Swapping residues in a minibinder against Immunity protein 51

The target was Immunity protein 51 of a polymorphic toxin system from Hyphomicrobiales.

Target sequence, possibly one domain of the protein: MSRYTITLLKGERTDDEAVIGFDPPLRTFFLQGFDTDDDFGSPEIWLGTLLEEFPTLEGVIEAARRQGYEVRGLERADMIALLAEAGHDYEPSIAEKLGFIL

Starting binder sequence: SKMMNLVKKMLKKMIKYVEKLYKKSKGKKKAKAKLVLKLLYTFEKMIDGFTDKEARDAFKILVAQALQIFKDDPKVFKNLKFFPFPFLQ

A model of the two together, with the target as the first chain:
């Protein structure tokens, strides 16, 4: 799984330590930002938690935009590396092969 | 191994959470909790046959399935998101 630091904007708020990446077991792009005050520091926005939820980079970015978040700072080299990782053929996980998917 | 112990710890915590949810719930929410428990108990019985990577990835998938099952229950959905948090790597 790859993680690249990005900047997220929500109105006047800025998170310079947000992340975008690709999760091979779930075969989804994911995005997280704006840590909260809870015991885990869990992110305010967390996209890409469902199996095959965002198969394209543009899909997760657009989903963030629909919730009022703008993505900045994804450098060209990081985008190329991210797309290359997502372009691999991934076998179903052992959980999928054993029928844990409903 | 350290990874396997962490997966087992998070699995145990998730089972306890969903067991409480099952006991407190009625109707569709109770049925959803029962379904998730069935998946969790099956994984618990099988986990010692997995490598560390297989166990981590399978647990992540199980949580994703639980999230899908509870997609329409915002409070339960939010609480379930904590369980895979250590394994976002």
């Amino acid at each position: 799984m790859s993680r690249y630091t990005i900047t997220l904007l929500k109105g006047e708020r800025t998170d310079d330590e947000a992340v975008i990446g690709f999760d091979p077991p779930l075969r989804t792009f994911f995005l997280q930002g704006f840590d909260t005050d809870d015991d885990f520091g869990s992110p305010e926005i967390w996209l890409g938690t469902l199996l095959e939820e965002f198969p394209t980079l543009e899909g997760v970015i657009e989903a963030a935009r629909r919730q009022g978040y703008e993505v900045r700072g994804l450098e060209r080299a990081d985008m190329i590396a991210l797309l290359a990782e997502a372009g691999h053929d991934y076998e179903p996980s052992i959980a999928e092969k054993l029928g844990f998917i409903l | 191994s350290k990874m396997m112990n962490l997966v087992k710890k998070m699995l145990k915590k998730m089972i306890k959470y969903v067991e409480k949810l099952y006991k407190k719930s009625k109707g569709k929410k109770k049925a959803k909790a029962k379904l998730v428990l069935k998946l969790l108990y099956t994984f618990e019985k099988m986990i010692d046959g997995f490598t560390d990577k297989e166990a981590r990835d399978a647990f992540k998938i199980l949580v994703a399935q639980a999230l899908q099952i509870f997609k329409d229950d915002p409070k339960v959905f939010k609480n379930l998101k904590f369980f895979p948090f250590p394994f976002l790597q």

Every structure and every change in binding described here came from computation, not from measurement.

The first step added A58L+Q89R to the binder, and binding was predicted to weaken. In the starting design, Ala58 on the binder's third helix rested against the target's Ala95, while Gln89, at the end of the binder chain, only grazed the target's Met1 and Arg3. The variant could not be placed on the target with confidence. Leucine may have been too bulky for the space alanine filled, but neither swap was tried alone. The starting design remained the incumbent, the best so far and the basis for the next step.

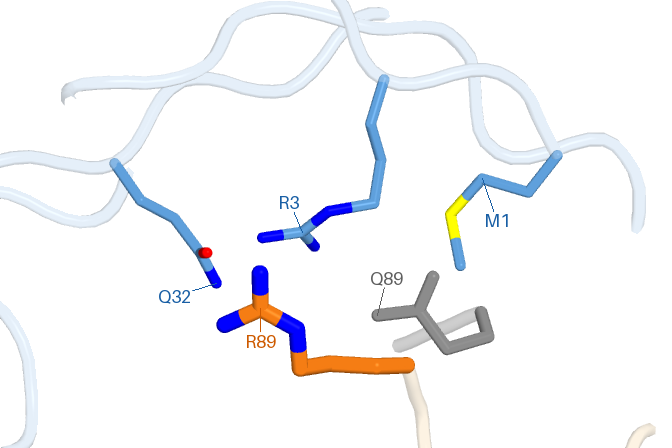
Q89R laid onto the earlier design's pose, with the old side chain in gray, the new one in orange and the target's Met1, Arg3 and Gln32 in blue. Each close-up shows one of several predicted models, with close polar atoms joined by dashes; only those that persist from model to model count as bonds in the text.

The computed outcome of F43V+Q65I was a loss of binding to the target. Phe43, on the binder's second helix, had brushed the target's Phe100, and Gln65, on the third, had leaned on the target's Ile101. No reliable pose emerged for the variant. Both new residues branch close to the backbone, which helices tend to tolerate poorly, though that was only one possible cause. Neither swap was kept.

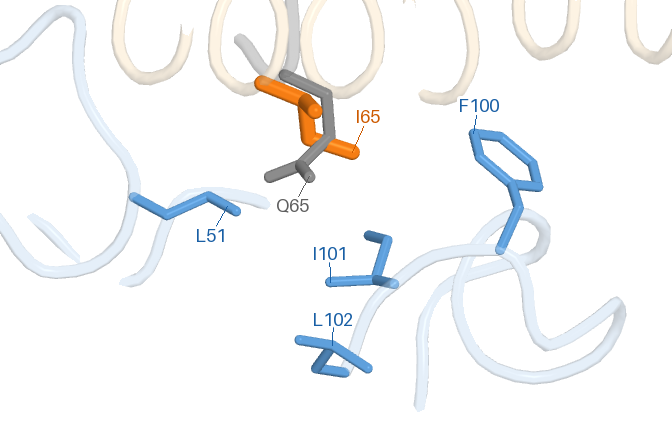
Q65I beside the target's Leu51, Phe100, Ile101 and Leu102.

M46K in the binder was expected to leave affinity for the target about the same. Met46, on the second helix, had lain against the target's Leu98 and Phe100, whereas lysine barely reached Leu98. Elsewhere, the binder's Phe77 picked up the target's Leu50, and its Phe85 met the target's Phe40 and Gly41. Those additions may have offset the lost hydrophobic contact. With no clear gain, methionine stayed.

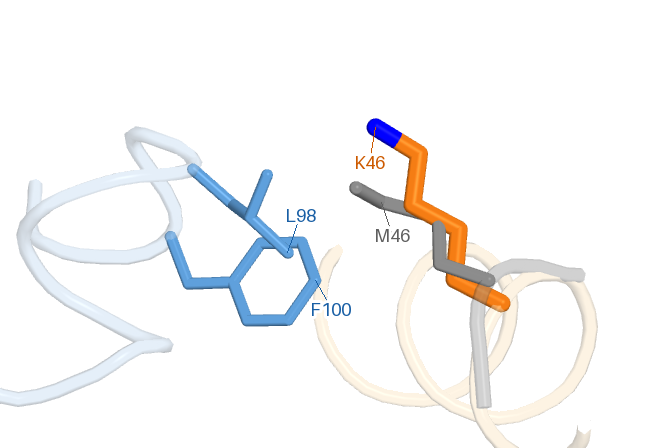
M46K with the target's Leu98 and Phe100.

Adding D57L to the binder made the predicted binding weaker. Asp57, on the third helix, had sat against Pro25 in a target loop. A hydrophobic side chain might seem a natural partner for a proline ring, but the leucine variant had no dependable pose, so there were no new contacts to explain the loss. The incumbent stood.

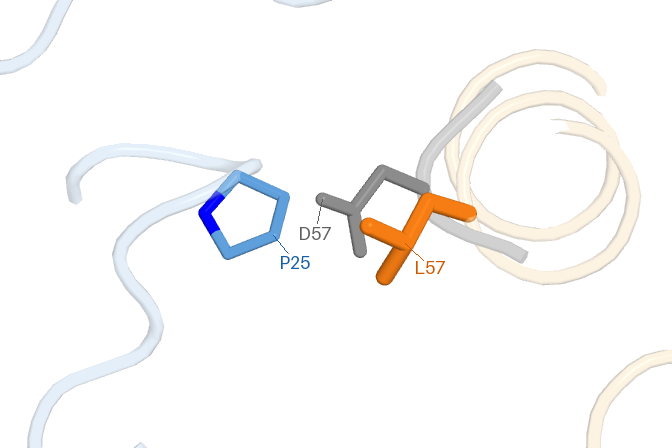
D57L next to the target's Pro25.

The modelled outcome of L88S was a gain in binding. Leu88, on the binder's fourth helix, had touched the target's Met1 and Trp46. Serine kept the contact with Trp46, formed a hydrogen bond to the target's Gln32 and made another through its backbone to the target's Arg3. A small polar residue probably suited these polar strand residues better than leucine, whose side chain cannot form hydrogen bonds. The binder's Gln65 also reached the target's Leu102, and its Phe85 reached the target's Phe40 and Gly41. L88S was carried forward.

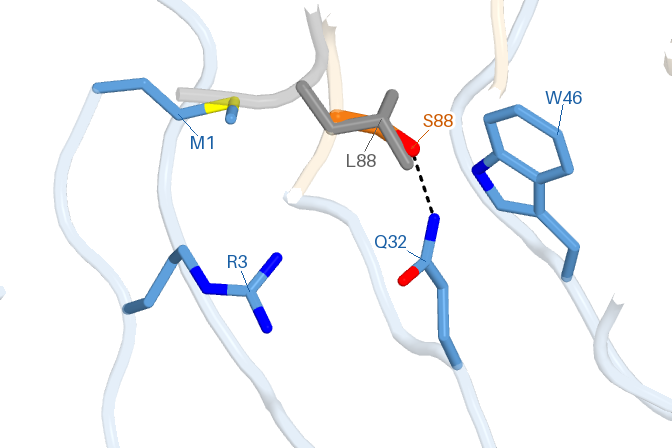
L88S among the target's Met1, Arg3, Gln32 and Trp46.

D57M+P86I, made on this new incumbent, was expected to lower affinity sharply. The binder's Asp57 had been in contact with the target's Pro25, while Pro86, on the binder's fourth helix, had no steady partner. The variant's position on the target was uncertain. The loss echoed the earlier leucine swap at position 57, although removing a proline could also have altered the backbone near Ser88. Both swaps were dropped.

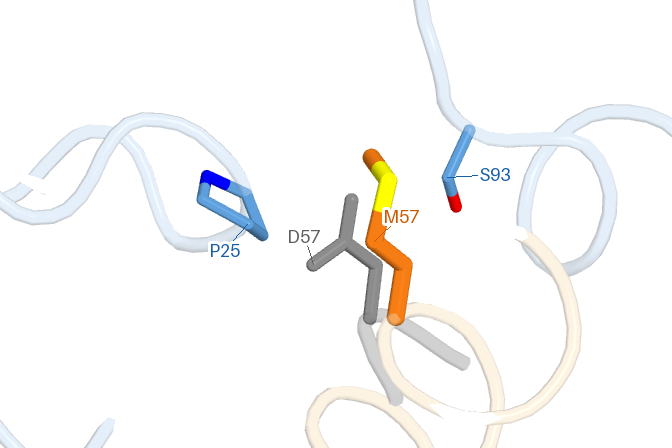
D57M with the target's Pro25 and Ser93.

Adding D57M+L67F to the binder made the computed binding much weaker. Before the swaps, Asp57 had met the target's Pro25, and Leu67, farther along the binder's third helix, had met the target's Thr49 and Leu50. Again there was no trustworthy pose to inspect. Methionine at position 57 was common to this step and the previous one, which made it a suspect without clearing either companion swap. The incumbent was unchanged.

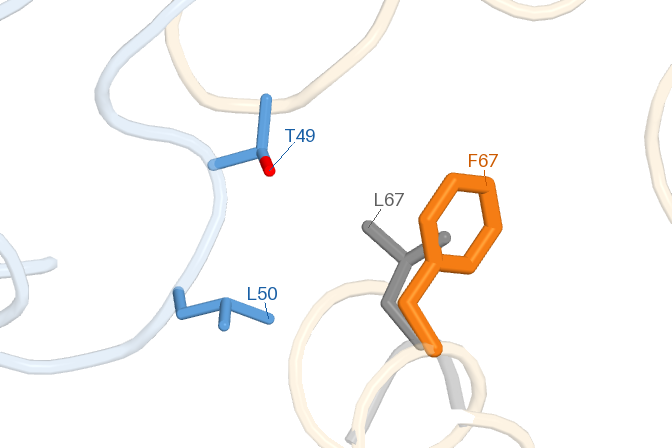
L67F laid onto the earlier design's pose, near the target's Thr49 and Leu50.

The predicted outcome of I61V was a large gain in binding. Ile61, in the middle of the binder's third helix, had touched the target's Leu26, Ala95 and Ile101. Valine, one carbon smaller, touched only Ala95, and the binder's Ala58 regained its contact with that same residue. Meanwhile the binder's Gln65 and Phe85 lost the target's Leu102 and Gly41, respectively. The contacts alone did not explain so large a gain, though a smaller side chain may have let the helix settle more comfortably. I61V joined L88S in the incumbent.

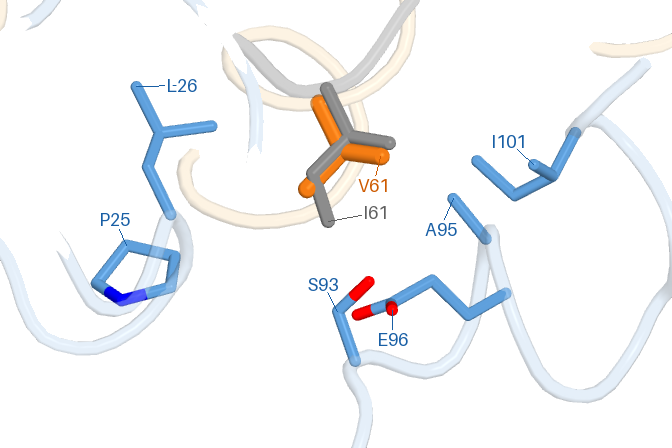
I61V with nearby target residues, including Leu26, Ala95 and Ile101.

N79L+P84A in the binder was expected to leave affinity essentially intact. Both positions lay on the fourth helix. Neither asparagine nor leucine at position 79 held a steady contact with the target, and alanine at position 84 skimmed the target's Trp46 just as proline had. These side chains seemed to contribute little to the interface, and the swaps were not adopted.

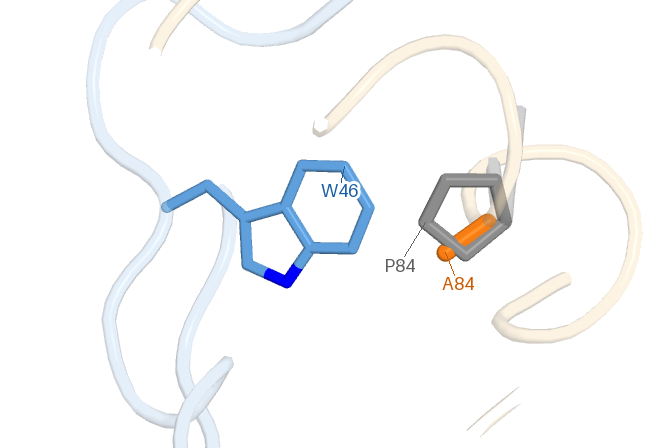
P84A beside the target's Trp46.

Adding Q65L+P84R to the binder made the modelled binding far weaker. Locally, both swaps looked productive. Leucine at position 65 kept glutamine's contact with the target's Ile101 and added Phe100, while arginine at position 84 lay against the target's Trp46 and Thr49 and hydrogen bonded to the latter. The binder also gained contacts through Lys60, Leu62 and Gln68. However, its Lys81 lost a hydrogen bond to the backbone of the target's Trp46, and its Ala58 and Lys71 parted from the target's Ala95 and Leu50. The new contacts may have displaced more valuable ones, and the pair was discarded.

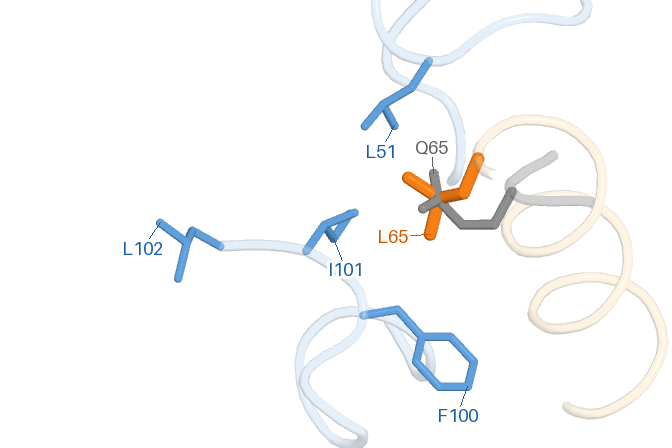
Q65L with the target's Leu51, Phe100, Ile101 and Leu102.

The computed outcome of D57P+K60I was a gain in binding. On the binder's third helix, proline kept the contact that Asp57 had made with the target's Pro25. Lys60 had touched Pro25 too and formed a salt bridge with the target's Asp23; isoleucine gave up that bridge and covered both Pro25 and Leu26. The binder's Val61, Ala64 and Gln65 also gained the target's Ile101, Leu26 and Leu102, respectively. Covering a hydrophobic loop may have been worth more than the charge pair, and proline often fits near the start of a helix, but the credit could not be divided. Both swaps entered the incumbent.

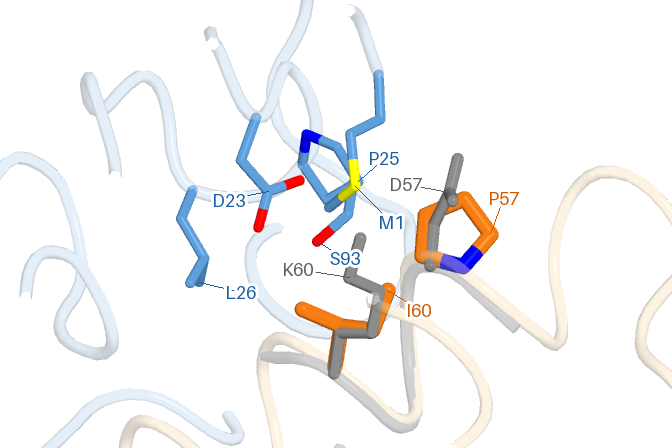
D57P+K60I with target residues including Asp23, Pro25 and Leu26.

F50L in the binder was expected to lower affinity greatly. Phe50, in the loop between the binder's second and third helices, had spanned Ile94 and Leu98 on a target helix. Leucine reached only Ile94, and the binder's Val61 slipped away from the target's Ile101. Being hydrophobic was apparently not enough here, where the breadth of an aromatic ring could cover both partners. Phenylalanine was retained.

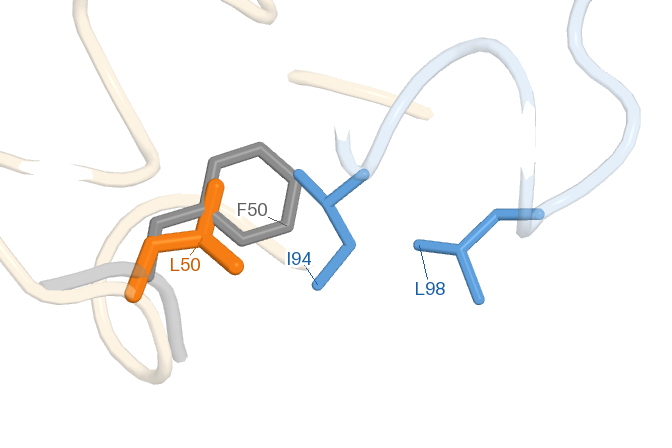
F50L beside the target's Ile94 and Leu98.

Adding P57L to the binder made the predicted binding much weaker. The binder's Pro57 had rested against the target's Pro25, and with leucine in its place the complex could not be modelled reliably. Leucine had now lost to both aspartate and proline as a single swap, which suggested that compactness or backbone shape mattered more here than hydrophobic bulk. Proline stayed.

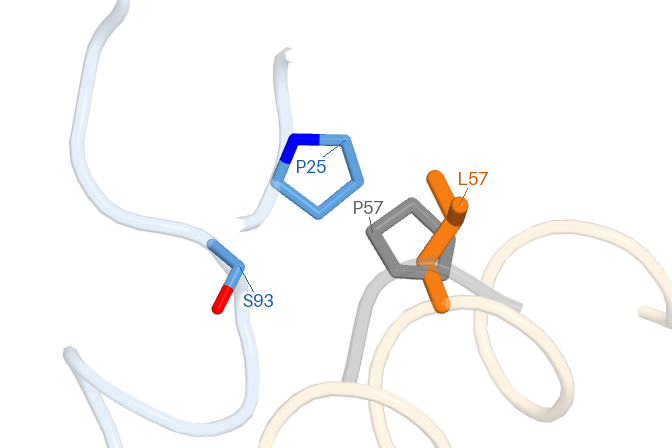
P57L with the target's Pro25 and Ser93.

The modelled outcome of P57K was a large loss of binding. Lysine still touched the target's Pro25, but other parts of the interface loosened. The binder's Phe50 lost the target's Leu98, its Val61 lost the target's Ile101, and its Gln65 lost a hydrogen bond to the backbone of the target's Leu102. Taken with leucine and methionine, lysine suggested that larger side chains fitted this position poorly whether charged or not. The incumbent held.

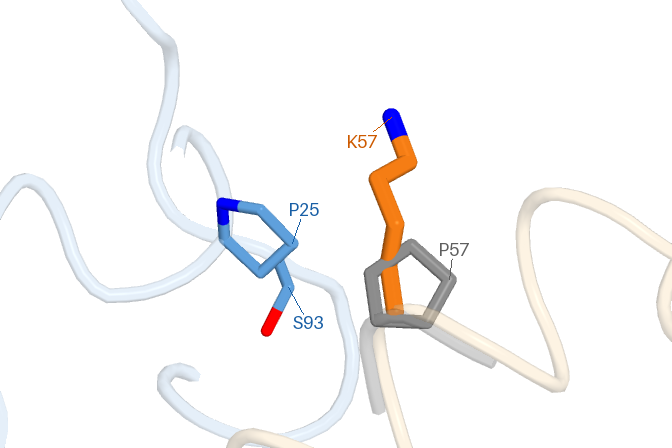
P57K near the target's Pro25 and Ser93.

Q68M in the binder was expected to lower affinity for the target. Gln68, on the third helix, had only grazed the target's Leu50. Methionine made fuller contact with it, and the binder's Ile69 reached the target's Leu102. In exchange, the binder's Val61 and Gln65 no longer nestled against the target's Ile101 and Leu102. A better local fit may have shifted the helix at its neighbours' expense, and the swap was left out.

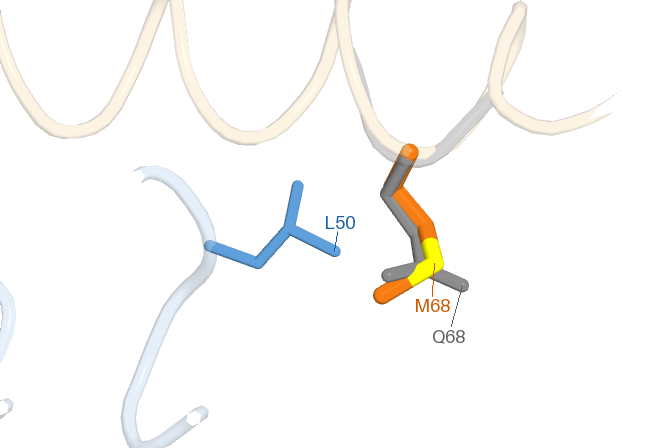
Q68M next to the target's Leu50.

Adding I60W+A64S to the binder made the computed binding far weaker. On the third helix, Ile60 had covered the target's Pro25 and Leu26, with Ala64 also touching Leu26. The new residues kept those contacts. Tryptophan added the target's Trp46 and Asp23, hydrogen bonding to the latter, and serine hydrogen bonded to the target's backbone at Thr49 and Leu51. Yet although the binder's Ile69 gained the target's Leu102, its Leu39, Val61 and Gln65 lost their packing against the target's Phe100, Ile101 and Leu102. Extra bulk on one side may have pried the other loose. Neither swap was kept.

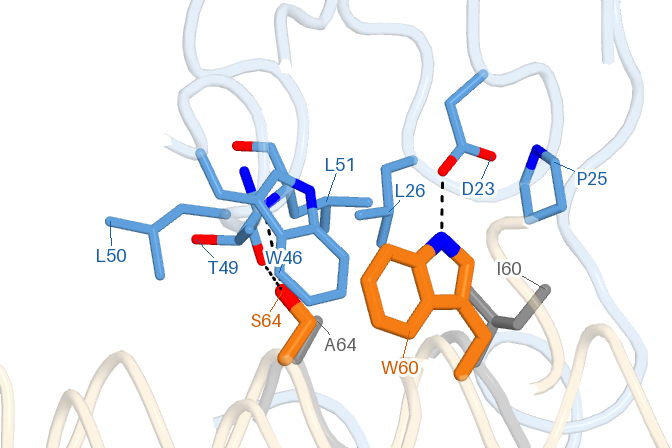
I60W+A64S among target residues including Asp23, Pro25, Leu26, Trp46, Thr49 and Leu51.

The predicted outcome of L67A+F85Y was a large loss of binding. Leu67, on the binder's third helix, had touched the target's Thr49, whereas alanine had no steady partner. Phe85, on the fourth helix, had fitted against the target's Phe40, Pro43 and Trp46, and tyrosine kept only Trp46. The binder's Phe82 gained the target's Ser42 and Trp46, but its Ser88 lost the backbone hydrogen bond to the target's Arg3, and its Val61 and Gln65 lost packing against the target's Ile101 and Leu102. Either the shortened side chain or the added hydroxyl could have been responsible, and the pair was set aside.

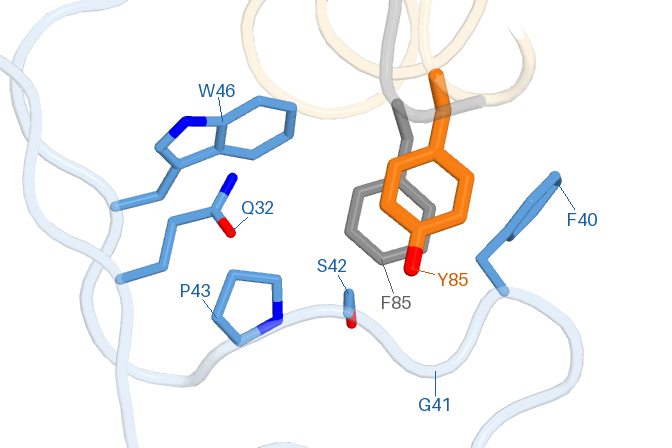
F85Y with target residues including Phe40, Pro43 and Trp46.

The best design overall carried D57P+K60I+I61V+L88S. It was predicted to bind far better than the starting design, and its interface was modelled with confidence.

Final binder sequence: SKMMNLVKKMLKKMIKYVEKLYKKSKGKKKAKAKLVLKLLYTFEKMIDGFTDKEARPAFIVLVAQALQIFKDDPKVFKNLKFFPFPFSQ

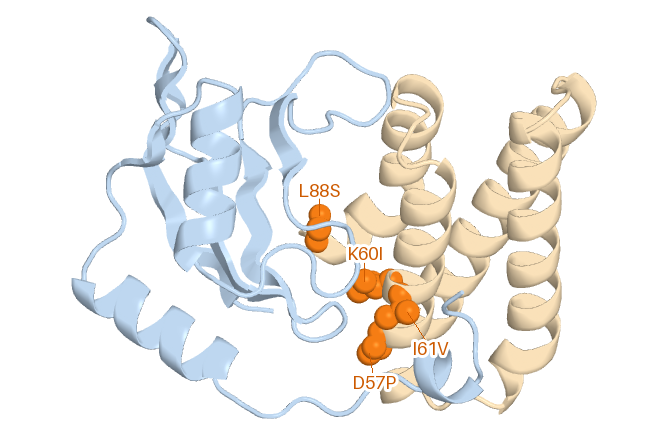
The whole final complex, with the target in pale blue, the binder in pale orange and the side chains that differ from the start as orange spheres.

The predictions favored a binder that covered the target's hydrophobic stretch from Ile94 to Leu102. The binder's Leu35, Leu39, Thr42, Phe43 and Met46 lined its far end, though position 46 tolerated lysine. Single swaps supported an aromatic ring over leucine at binder position 50 and valine over isoleucine at 61. Glutamine at 65 offered both packing and a hydrogen bond to the target's backbone, and both pairs that made it hydrophobic fared worse.

At the target's Pro25 and Leu26, the favored binder combination was a compact proline at 57, isoleucine at 60 and alanine at 64. Around the target's Phe40 and Trp46, the best design used Lys81 for a hydrogen bond to the target's backbone, Phe82 and Phe85 for hydrophobic packing, and a small polar Ser88 to engage the target's Arg3 and Gln32.

The predictions disfavored larger side chains at binder position 57, along with swaps that bought local contacts while loosening others. In particular, several weaker variants lost the packing of the binder's Val61 and Gln65 against the target's Ile101 and Leu102. More contact at the swapped residue was a poor guide, and the largest predicted gain came from making a side chain slightly smaller.